A lone tyrosine sits in a loop at the edge of this binding site, beside helices that display several glutamates and a pair of adjacent leucines. The site belongs to a Mycoplasma Smr/MutS family protein, possibly to a single domain of it, and the binder was a helical miniprotein of 94 residues.

Target sequence: MIYSIDLHGFSVEEATSRILLALQYAEEQDYDYLDIITGHGTGAMKVTVENLLNEENYDYSIIRDGCYRVLIYGTFR

Starting binder: SLRAQLAEAKKQQEALAKQLREKLPDDPRAQKLARRFGRAKQAIEGFEERYEQLEAEGKPPDSPDFKKVERGMATSLELDKELSPKGRRMLARA

In silico complex, binder last:
């Protein structure tokens, strides 16, 4: 199961709260992955997403430009 | 108001995070939640700062800028509704 969020039009602060909410939800609902869609033109947003995922110790891959696929299942909770 | 609710959420999140670190230092789940509280608080502080900036700039209360900040504040309150009860449950079991 893949949970997906779209951050188009979000500020950095809005994105931070939305990502944390999505991580919490995906873990509680036992999703396999979280997809975070940032769009193509926002370097600040990409840095924000990557910093948050790295600091939270999540494994992720960039499956295409502007989309992060975060591994949820198998992450220690 | 959203701002009053946000200030209360920030205060409770900070208290819960402190207690989790002090009372459950060896519990990896409690440590992870305390870090999430820290990030949630940081986002709240960003919205509070942005709101004050918009007020100082004299923006109308119905402007898109205020609506955007208020949307982010509402998301932070929803996150608090997910995180704070979990923190309280962990502490009650300690």
């Amino acid at each position: 199961m893949i949970y997906s969020i779209d951050l188009h039009g979000f500020s950095v602060e809005e994105a931070t709260s939305r990502i944390l909410l999505a991580l919490q939800y995906a873990e509680e609902q036992d999703y396999d992955y979280l997809d975070i869609i940032t769009g193509h033109g926002t370097g600040a947003m990409k840095v924000t997403v990557e910093n948050l995922l790295n600091e939270e110790n999540y494994d992720y891959s960039i499956i295409r430009d502007g989309c992060y696929r975060v591994l949820i299942y198998g992450t220690f909770r | 108001s959203l701002r009053a609710q946000l200030a209360e959420a920030k205060k409770q999140q900070e208290a819960l995070a402190k207690q989790l670190r002090e009372k459950l230092p060896d519990d990896p789940r409690a440590q992870k939640l305390a870090r999430r509280f820290g990030r949630a608080k940081q986002a709240i502080e960003g919205f509070e700062e942005r709101y004050e900036q918009l007020e100082a700039e004299g923006k109308p209360p119905d402007s898109p800028d205020f609506k955007k900040v208020e949307r982010g504040m509402a998301t932070s309150l929803e996150l608090d509704k997910e995180l704070s009860p979990k923190g309280r449950r962990m502490l009650a079991r300690a």

All structures and effects on binding described here were computed rather than measured, so they are informed guesses. Substitutions were made only in the binder, which faced the target with its second and third helices.

## Round 1: binder positions 29, 32 and 39

R29K/K32E/R39Q changed the second helix. Arg29 had rested against target Arg77, and Lys32 had formed a salt bridge to target Glu27 and a hydrogen bond to Tyr58. Arg39 had lain against the target's Leu20 and Leu52 while pairing with Glu55 and Glu56.

The predicted effect on binding was detrimental, and the starting design was kept. No reliable binding arrangement emerged. Removing positive charge and placing a glutamate near target Glu27 may both have hurt.

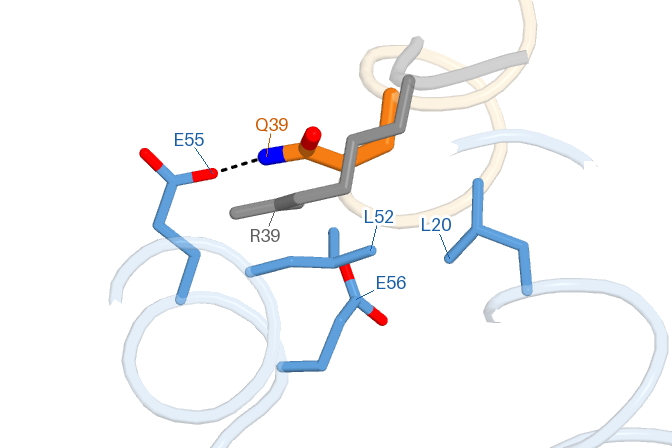
R39Q beside target Leu20, Leu52, Glu55 and Glu56, with the old side chain in gray, the new one in orange and target residues in blue. The close-ups each come from a single predicted structure, whose polar contacts are dashed; the text goes by what most predictions agree on, which may be fewer bonds.

## Round 2: binder positions 36, 39 and 79

R36L/R39Y/L79E replaced Arg39 again, along with Arg36, which had hydrogen-bonded to target Gln24 and Tyr58 and paired with Glu27 and Glu56. Leu79 had covered target Leu20 and Leu21.

With these in place, the binder was predicted to bind far worse, and its position became uncertain. Leucine cannot make arginine's polar bonds, and a charge against the target's leucines would be costly, but the effects could not be separated.

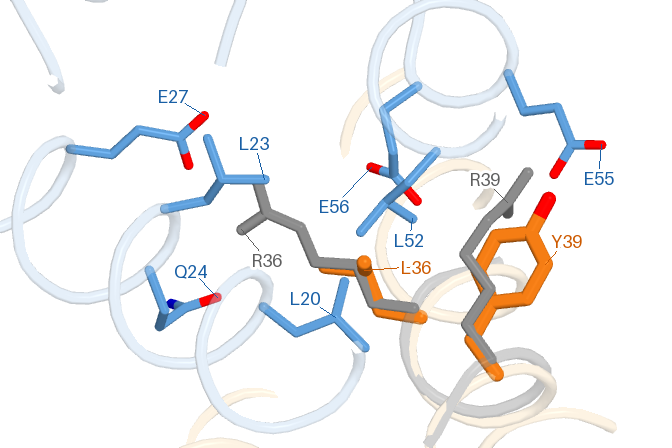
R36L/R39Y laid onto the earlier design's pose, near target Leu20, Gln24, Glu27, Glu55 and Glu56.

## Round 3: binder positions 36, 39 and 86

R36A/R39M/K86R exchanged the same two arginines, together with Lys86, which had only grazed target Gln24 and Glu28.

Relative to the best design so far, predicted binding deteriorated sharply. The complex could not be placed reliably. Since K86R kept its charge, the arginines' lost salt bridges were the likelier cause.

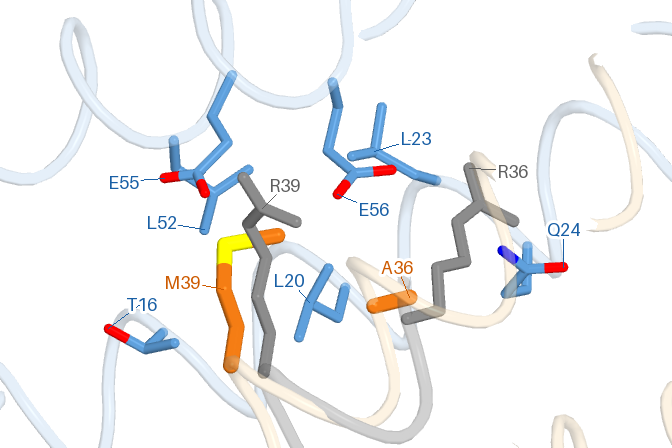
R36A/R39M near target Leu20, Gln24, Glu55 and Glu56.

## Round 4: binder positions 32, 47 and 76

K32Y/F47R/S76H spanned the interface. Lys32 had bonded to target Glu27 and Tyr58, Phe47 had leaned on target Glu13 and Glu14, and Ser76 had hydrogen-bonded to target Ser17.

The combination was expected to weaken binding greatly, and it yielded no trustworthy arrangement. A lost salt bridge or crowding by histidine could have contributed, though no single substitution could be blamed.

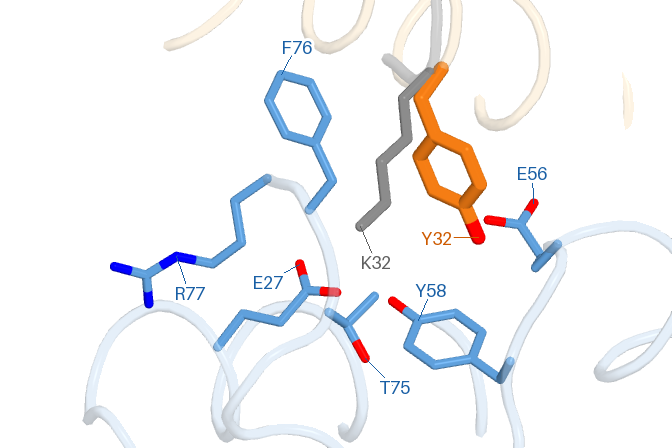
K32Y laid onto the earlier design's pose, near target Glu27, Glu56, Tyr58 and Arg77.

## Round 5: binder position 76

S76T altered only the third-helix serine that had hydrogen-bonded to target Ser17.

This binder was predicted to bind more strongly and became the best design so far. Thr76 kept the hydrogen bond. Its extra methyl group may have filled space or steadied the hydroxyl, but the contacts themselves did not explain the gain.

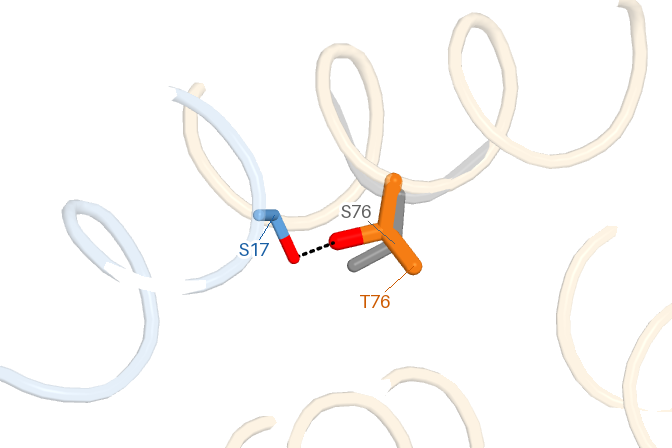
S76T beside target Ser17.

## Round 6: binder position 86

K86M replaced a third-helix lysine that had been just brushing target Gln24.

The computed effect on binding was favorable, and the substitution was carried forward. Met86 settled against Gln24. An uncharged, flexible chain may have lain along the glutamine more readily in this design.

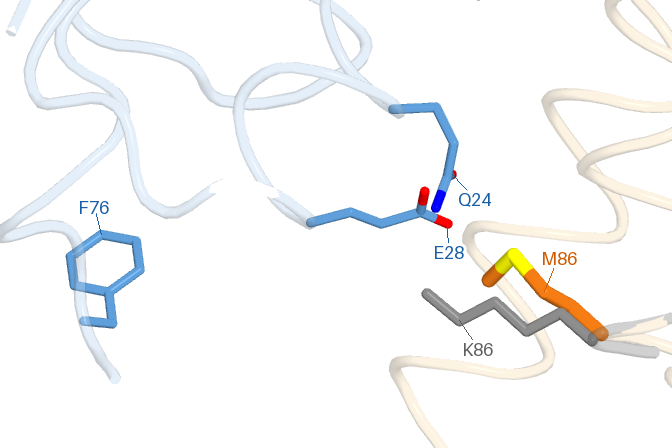
K86M near target Gln24 and Glu28.

## Round 7: binder position 46

G46P changed a second-helix glycine that had made only glancing contact with target Glu13.

With proline in place, the modelled binder plausibly bound worse, so Gly46 stayed. Pro46 pressed against Glu13, while binder Arg29 gained a hydrogen bond to the backbone of target Arg77, and binder Arg39 packed against target Glu56. However, binder Arg36 left target Leu20, and binder Lys68 and Thr76 lost hydrogen bonds to the target's Gly9 backbone and Ser17, respectively. Proline lacks the backbone NH that a helix needs, so it probably distorted the helix and shifted the interface.

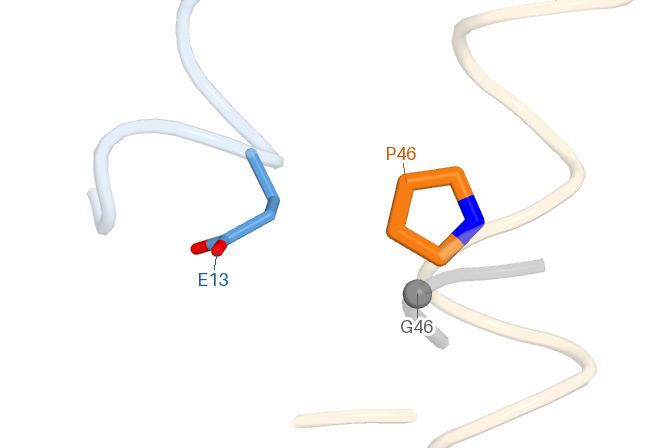
G46P beside target Glu13.

## Round 8: binder positions 39, 47 and 48

R39L/F47L/E48Q lay within the second helix. Arg39 had touched target Leu20 and Leu52 and paired with Glu55 and Glu56, Phe47 had contacted target Glu13 and Glu14, and Glu48 had no steady partner.

Relative to the best design so far, predicted binding improved, and all three were kept. Leu39 lay against target Leu20, Glu55 and Glu56, Leu47 touched Glu13, and Gln48 still had no lasting contact. Binder Ala43 gained target Thr16, while binder Lys32 lost its bond to Tyr58 and Met86 eased off Gln24.

Arg39's salt bridges therefore appeared dispensable. Leucine may have suited the greasy surface of Leu20, although the credit belonged to the whole set.

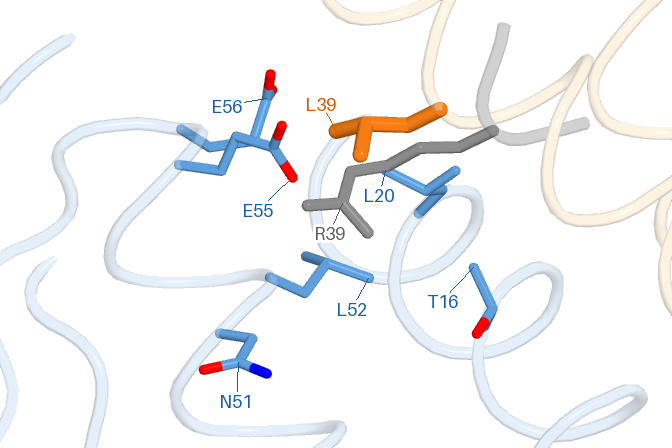
R39L among target Thr16, Leu20, Leu52, Glu55 and Glu56.

## Round 9: binder position 86

M86K restored the original lysine where methionine now only skimmed target Gln24 and Glu28.

The reversal was expected to leave binding about as it was, and Met86 was retained. Lys86 formed a salt bridge with Glu28, but exposed ion pairs often gain little because water competes for both partners. Methionine's earlier advantage may have depended on the packing that had since loosened.

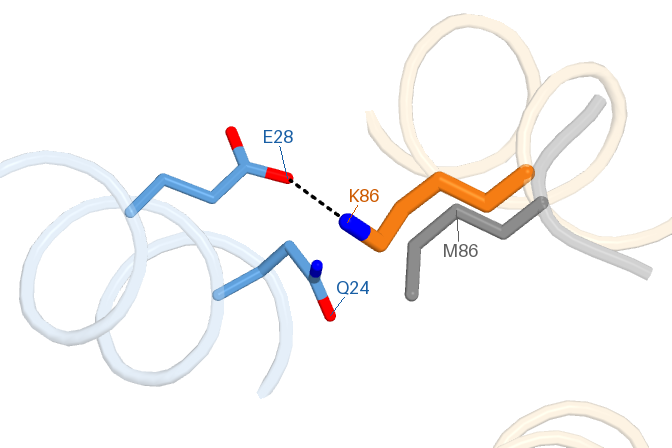
M86K near target Gln24 and Glu28.

## Round 10: binder position 79

L79W replaced the third-helix leucine that had covered target Leu20 and Leu21.

This binder was predicted to bind far more weakly than the best design so far. It found no dependable placement. Tryptophan is also hydrophobic, so the likely problem was shape, with a large, rigid ring unable to fit where leucine had.

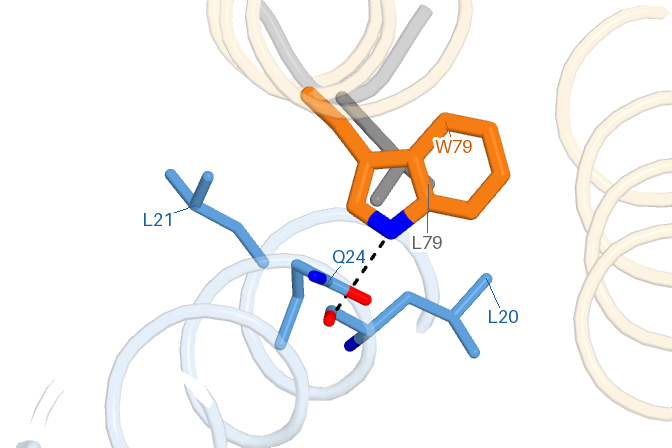
L79W beside target Leu20, Leu21 and Gln24.

## Round 11: binder positions 40, 78 and 79

A40G/E78Q/L79R concerned the same patch. Ala40 had lightly touched target Leu20, Glu78 had rested on Leu21, and Leu79 had contacted both.

The predicted effect on binding was severely detrimental, leaving the interface undefined. Burying arginine against leucines was a plausible cause, though glycine could also have loosened the second helix.

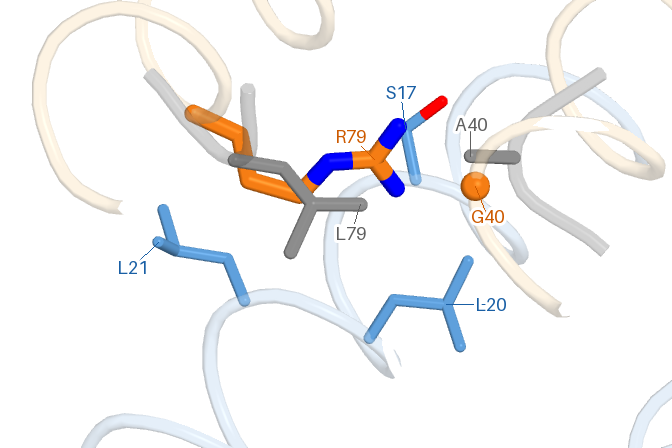
A40G/L79R near target Ser17, Leu20 and Leu21.

## Round 12: binder positions 68, 71 and 83

K68E/R71K/L83F ran along the third helix. Lys68 had hydrogen-bonded to the backbone of target Gly9 and touched Glu14. Arg71 had leaned on target Phe10 and paired with Glu14, and Leu83 had rested on target Gln24.

With these in place, the binder was predicted to bind better, and it became the best design so far. Glu68 lay against target Ser11, Lys71 packed along Glu14 while keeping the salt bridge, and Phe83 reached Leu20 as well as Gln24. Binder Thr75 gained packing and a hydrogen bond with target Glu14, and binder Ala43 met target Glu13. Binder Arg36 lost its pairing with Glu27, but binder Glu82 no longer sat near the like charge of target Glu28.

Fuller coverage of Leu20 and a closer fit around Glu14 may both have helped, though no substitution was tested alone.

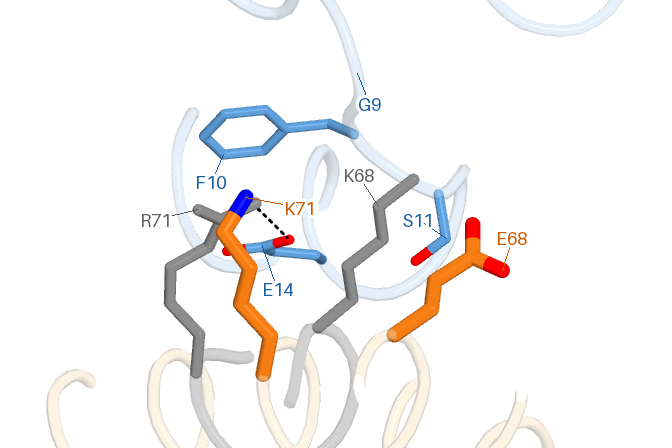
K68E/R71K near target Gly9, Phe10, Ser11 and Glu14.

## Round 13: binder positions 35, 36 and 47

R35E/R36V/L47A changed two arginines that had both paired with target Glu56. Arg36 had also touched target Leu20 and hydrogen-bonded to Gln24 and Tyr58, while Leu47 had rested on target Glu13.

Relative to the best design so far, computed binding deteriorated greatly, with no credible docking. Glu56 would have lost its partners and faced a like charge, which probably mattered, and alanine offered less packing.

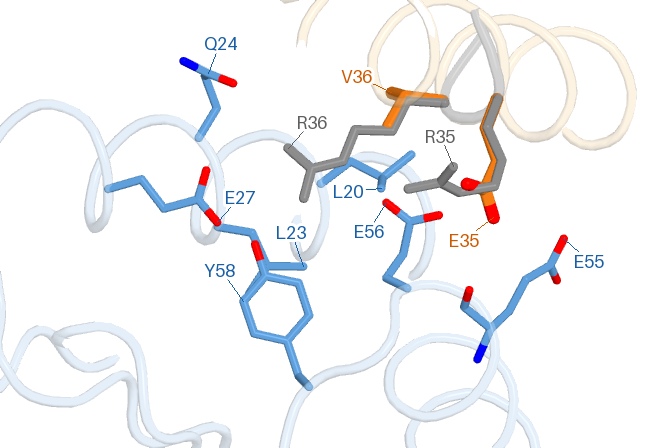
R35E/R36V laid onto the earlier design's pose, near target Leu20, Gln24, Glu56 and Tyr58.

## Round 14: binder position 36

R36P replaced only the arginine linking target Leu20, Gln24, Glu56 and Tyr58.

It was expected to weaken binding drastically, and the binder's placement was unresolved. Proline removed the polar bonds but probably also disturbed the helix, so even this single substitution did not isolate the value of arginine's side chain.

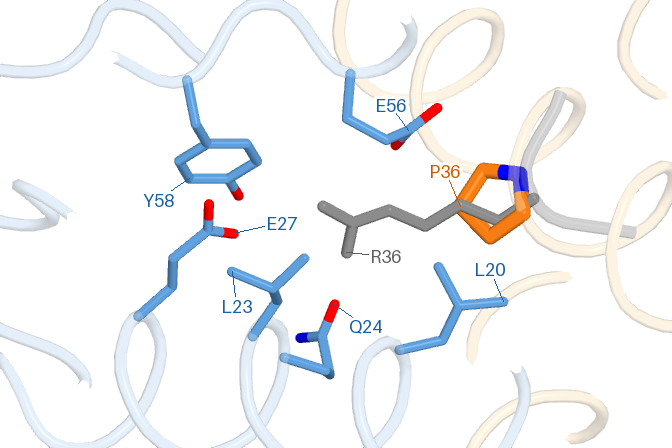
R36P laid onto the earlier design's pose, near target Leu20, Gln24, Glu56 and Tyr58.

## Round 15: binder position 78

E78V changed the third-helix glutamate lying against target Leu21.

This binder was predicted to bind about as strongly as the best design so far, and Glu78 stayed. Val78 still touched Leu21, which binder Phe83 now reached too. The position seemed to need only some carbon surface, which either side chain could supply.

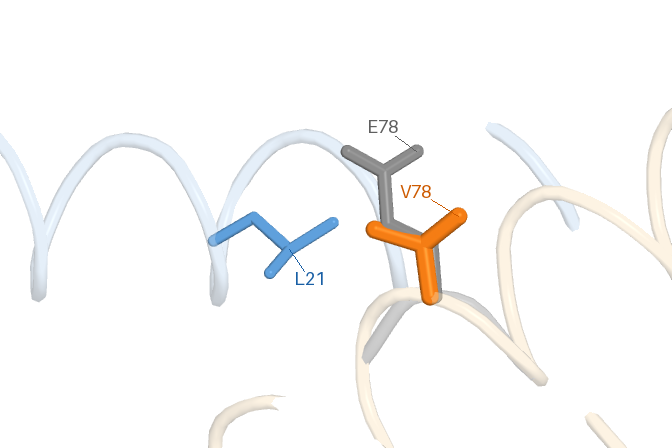
E78V beside target Leu21.

## Round 16: binder positions 43, 79 and 83

A43N/L79Y/F83Q involved both interface helices. Ala43 had fitted against target Glu13 and Thr16, Leu79 against Ser17, Leu20 and Leu21, and Phe83 against Leu20 and Gln24.

The modelled effect on binding was strongly detrimental, and no convincing complex formed. Larger residues at 43 and 79 may have crowded the interface, while glutamine offered Leu20 less hydrophobic cover.

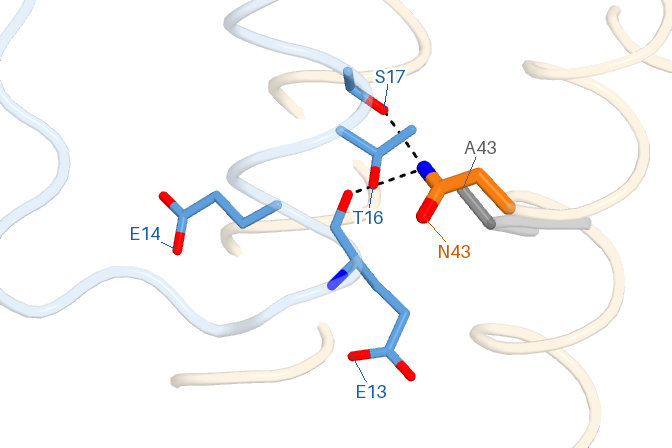
A43N near target Glu13, Glu14, Thr16 and Ser17.

## Round 17: binder positions 35, 36 and 43

R35M/R36Q/A43L replaced both partners of target Glu56, including Arg36 with its bonds to Gln24 and Tyr58, and the alanine facing target Glu13 and Thr16.

With these in place, the binder was predicted to bind far worse, and its orientation was uncertain. Glutamine can donate hydrogen bonds but lacks arginine's reach and charge. Leucine may also have been too bulky at 43.

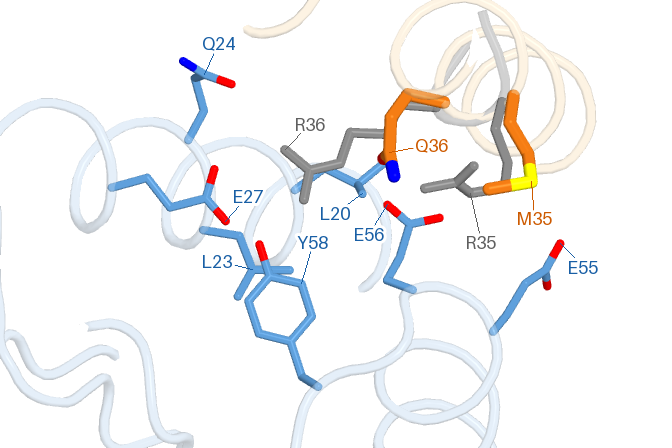
R35M/R36Q laid onto the earlier design's pose, near target Leu20, Gln24, Glu56 and Tyr58.

## The resulting design

The overall best came from round 12 and carried R39L/F47L/E48Q/K68E/R71K/S76T/L83F/K86M. It was predicted to bind far better than the starting design, with a confidently modelled interface.

Final binder: SLRAQLAEAKKQQEALAKQLREKLPDDPRAQKLARRFGLAKQAIEGLQERYEQLEAEGKPPDSPDFKEVEKGMATTLELDKEFSPMGRRMLARA

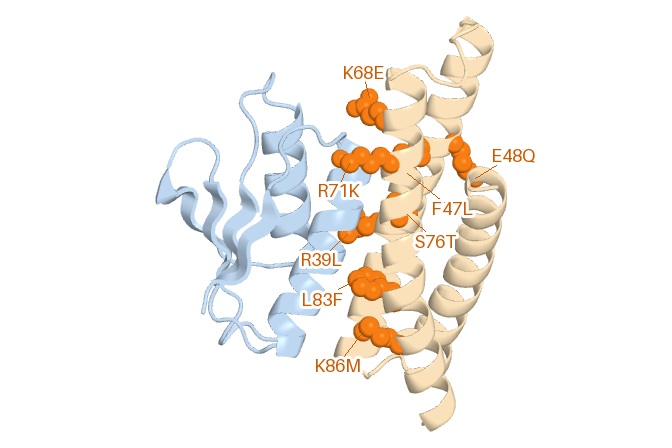
The whole final complex, with the target in pale blue, the binder in pale orange and side chains that differ from the start as orange spheres.

The predictions favored hydrophobic cover over the target's Leu20 and Leu21, surrounded by polar partners. Binder Leu79 sat at the center, with Leu39 and Phe83 also covering Leu20, although those two arrived alongside other substitutions. Binder Arg36 linked target Gln24, Glu56 and Tyr58, and every variant lacking it fared far worse, always with other substitutions or a proline complicating the reading.

Around this core, the favored design set positive binder residues against target glutamates: Lys32 with Glu27, Arg35 with Glu56, and Lys71 with Glu14. It used threonines at 75 and 76 to hydrogen-bond to target Glu14 and Ser17, and a small alanine at 43 against target Glu13 and Thr16. Binder positions 78 and 86 were more tolerant.

The predictions argued against aromatic or charged residues at binder position 79, proline within the second helix, and probably acidic residues at 32 or 35, where the target was already negative.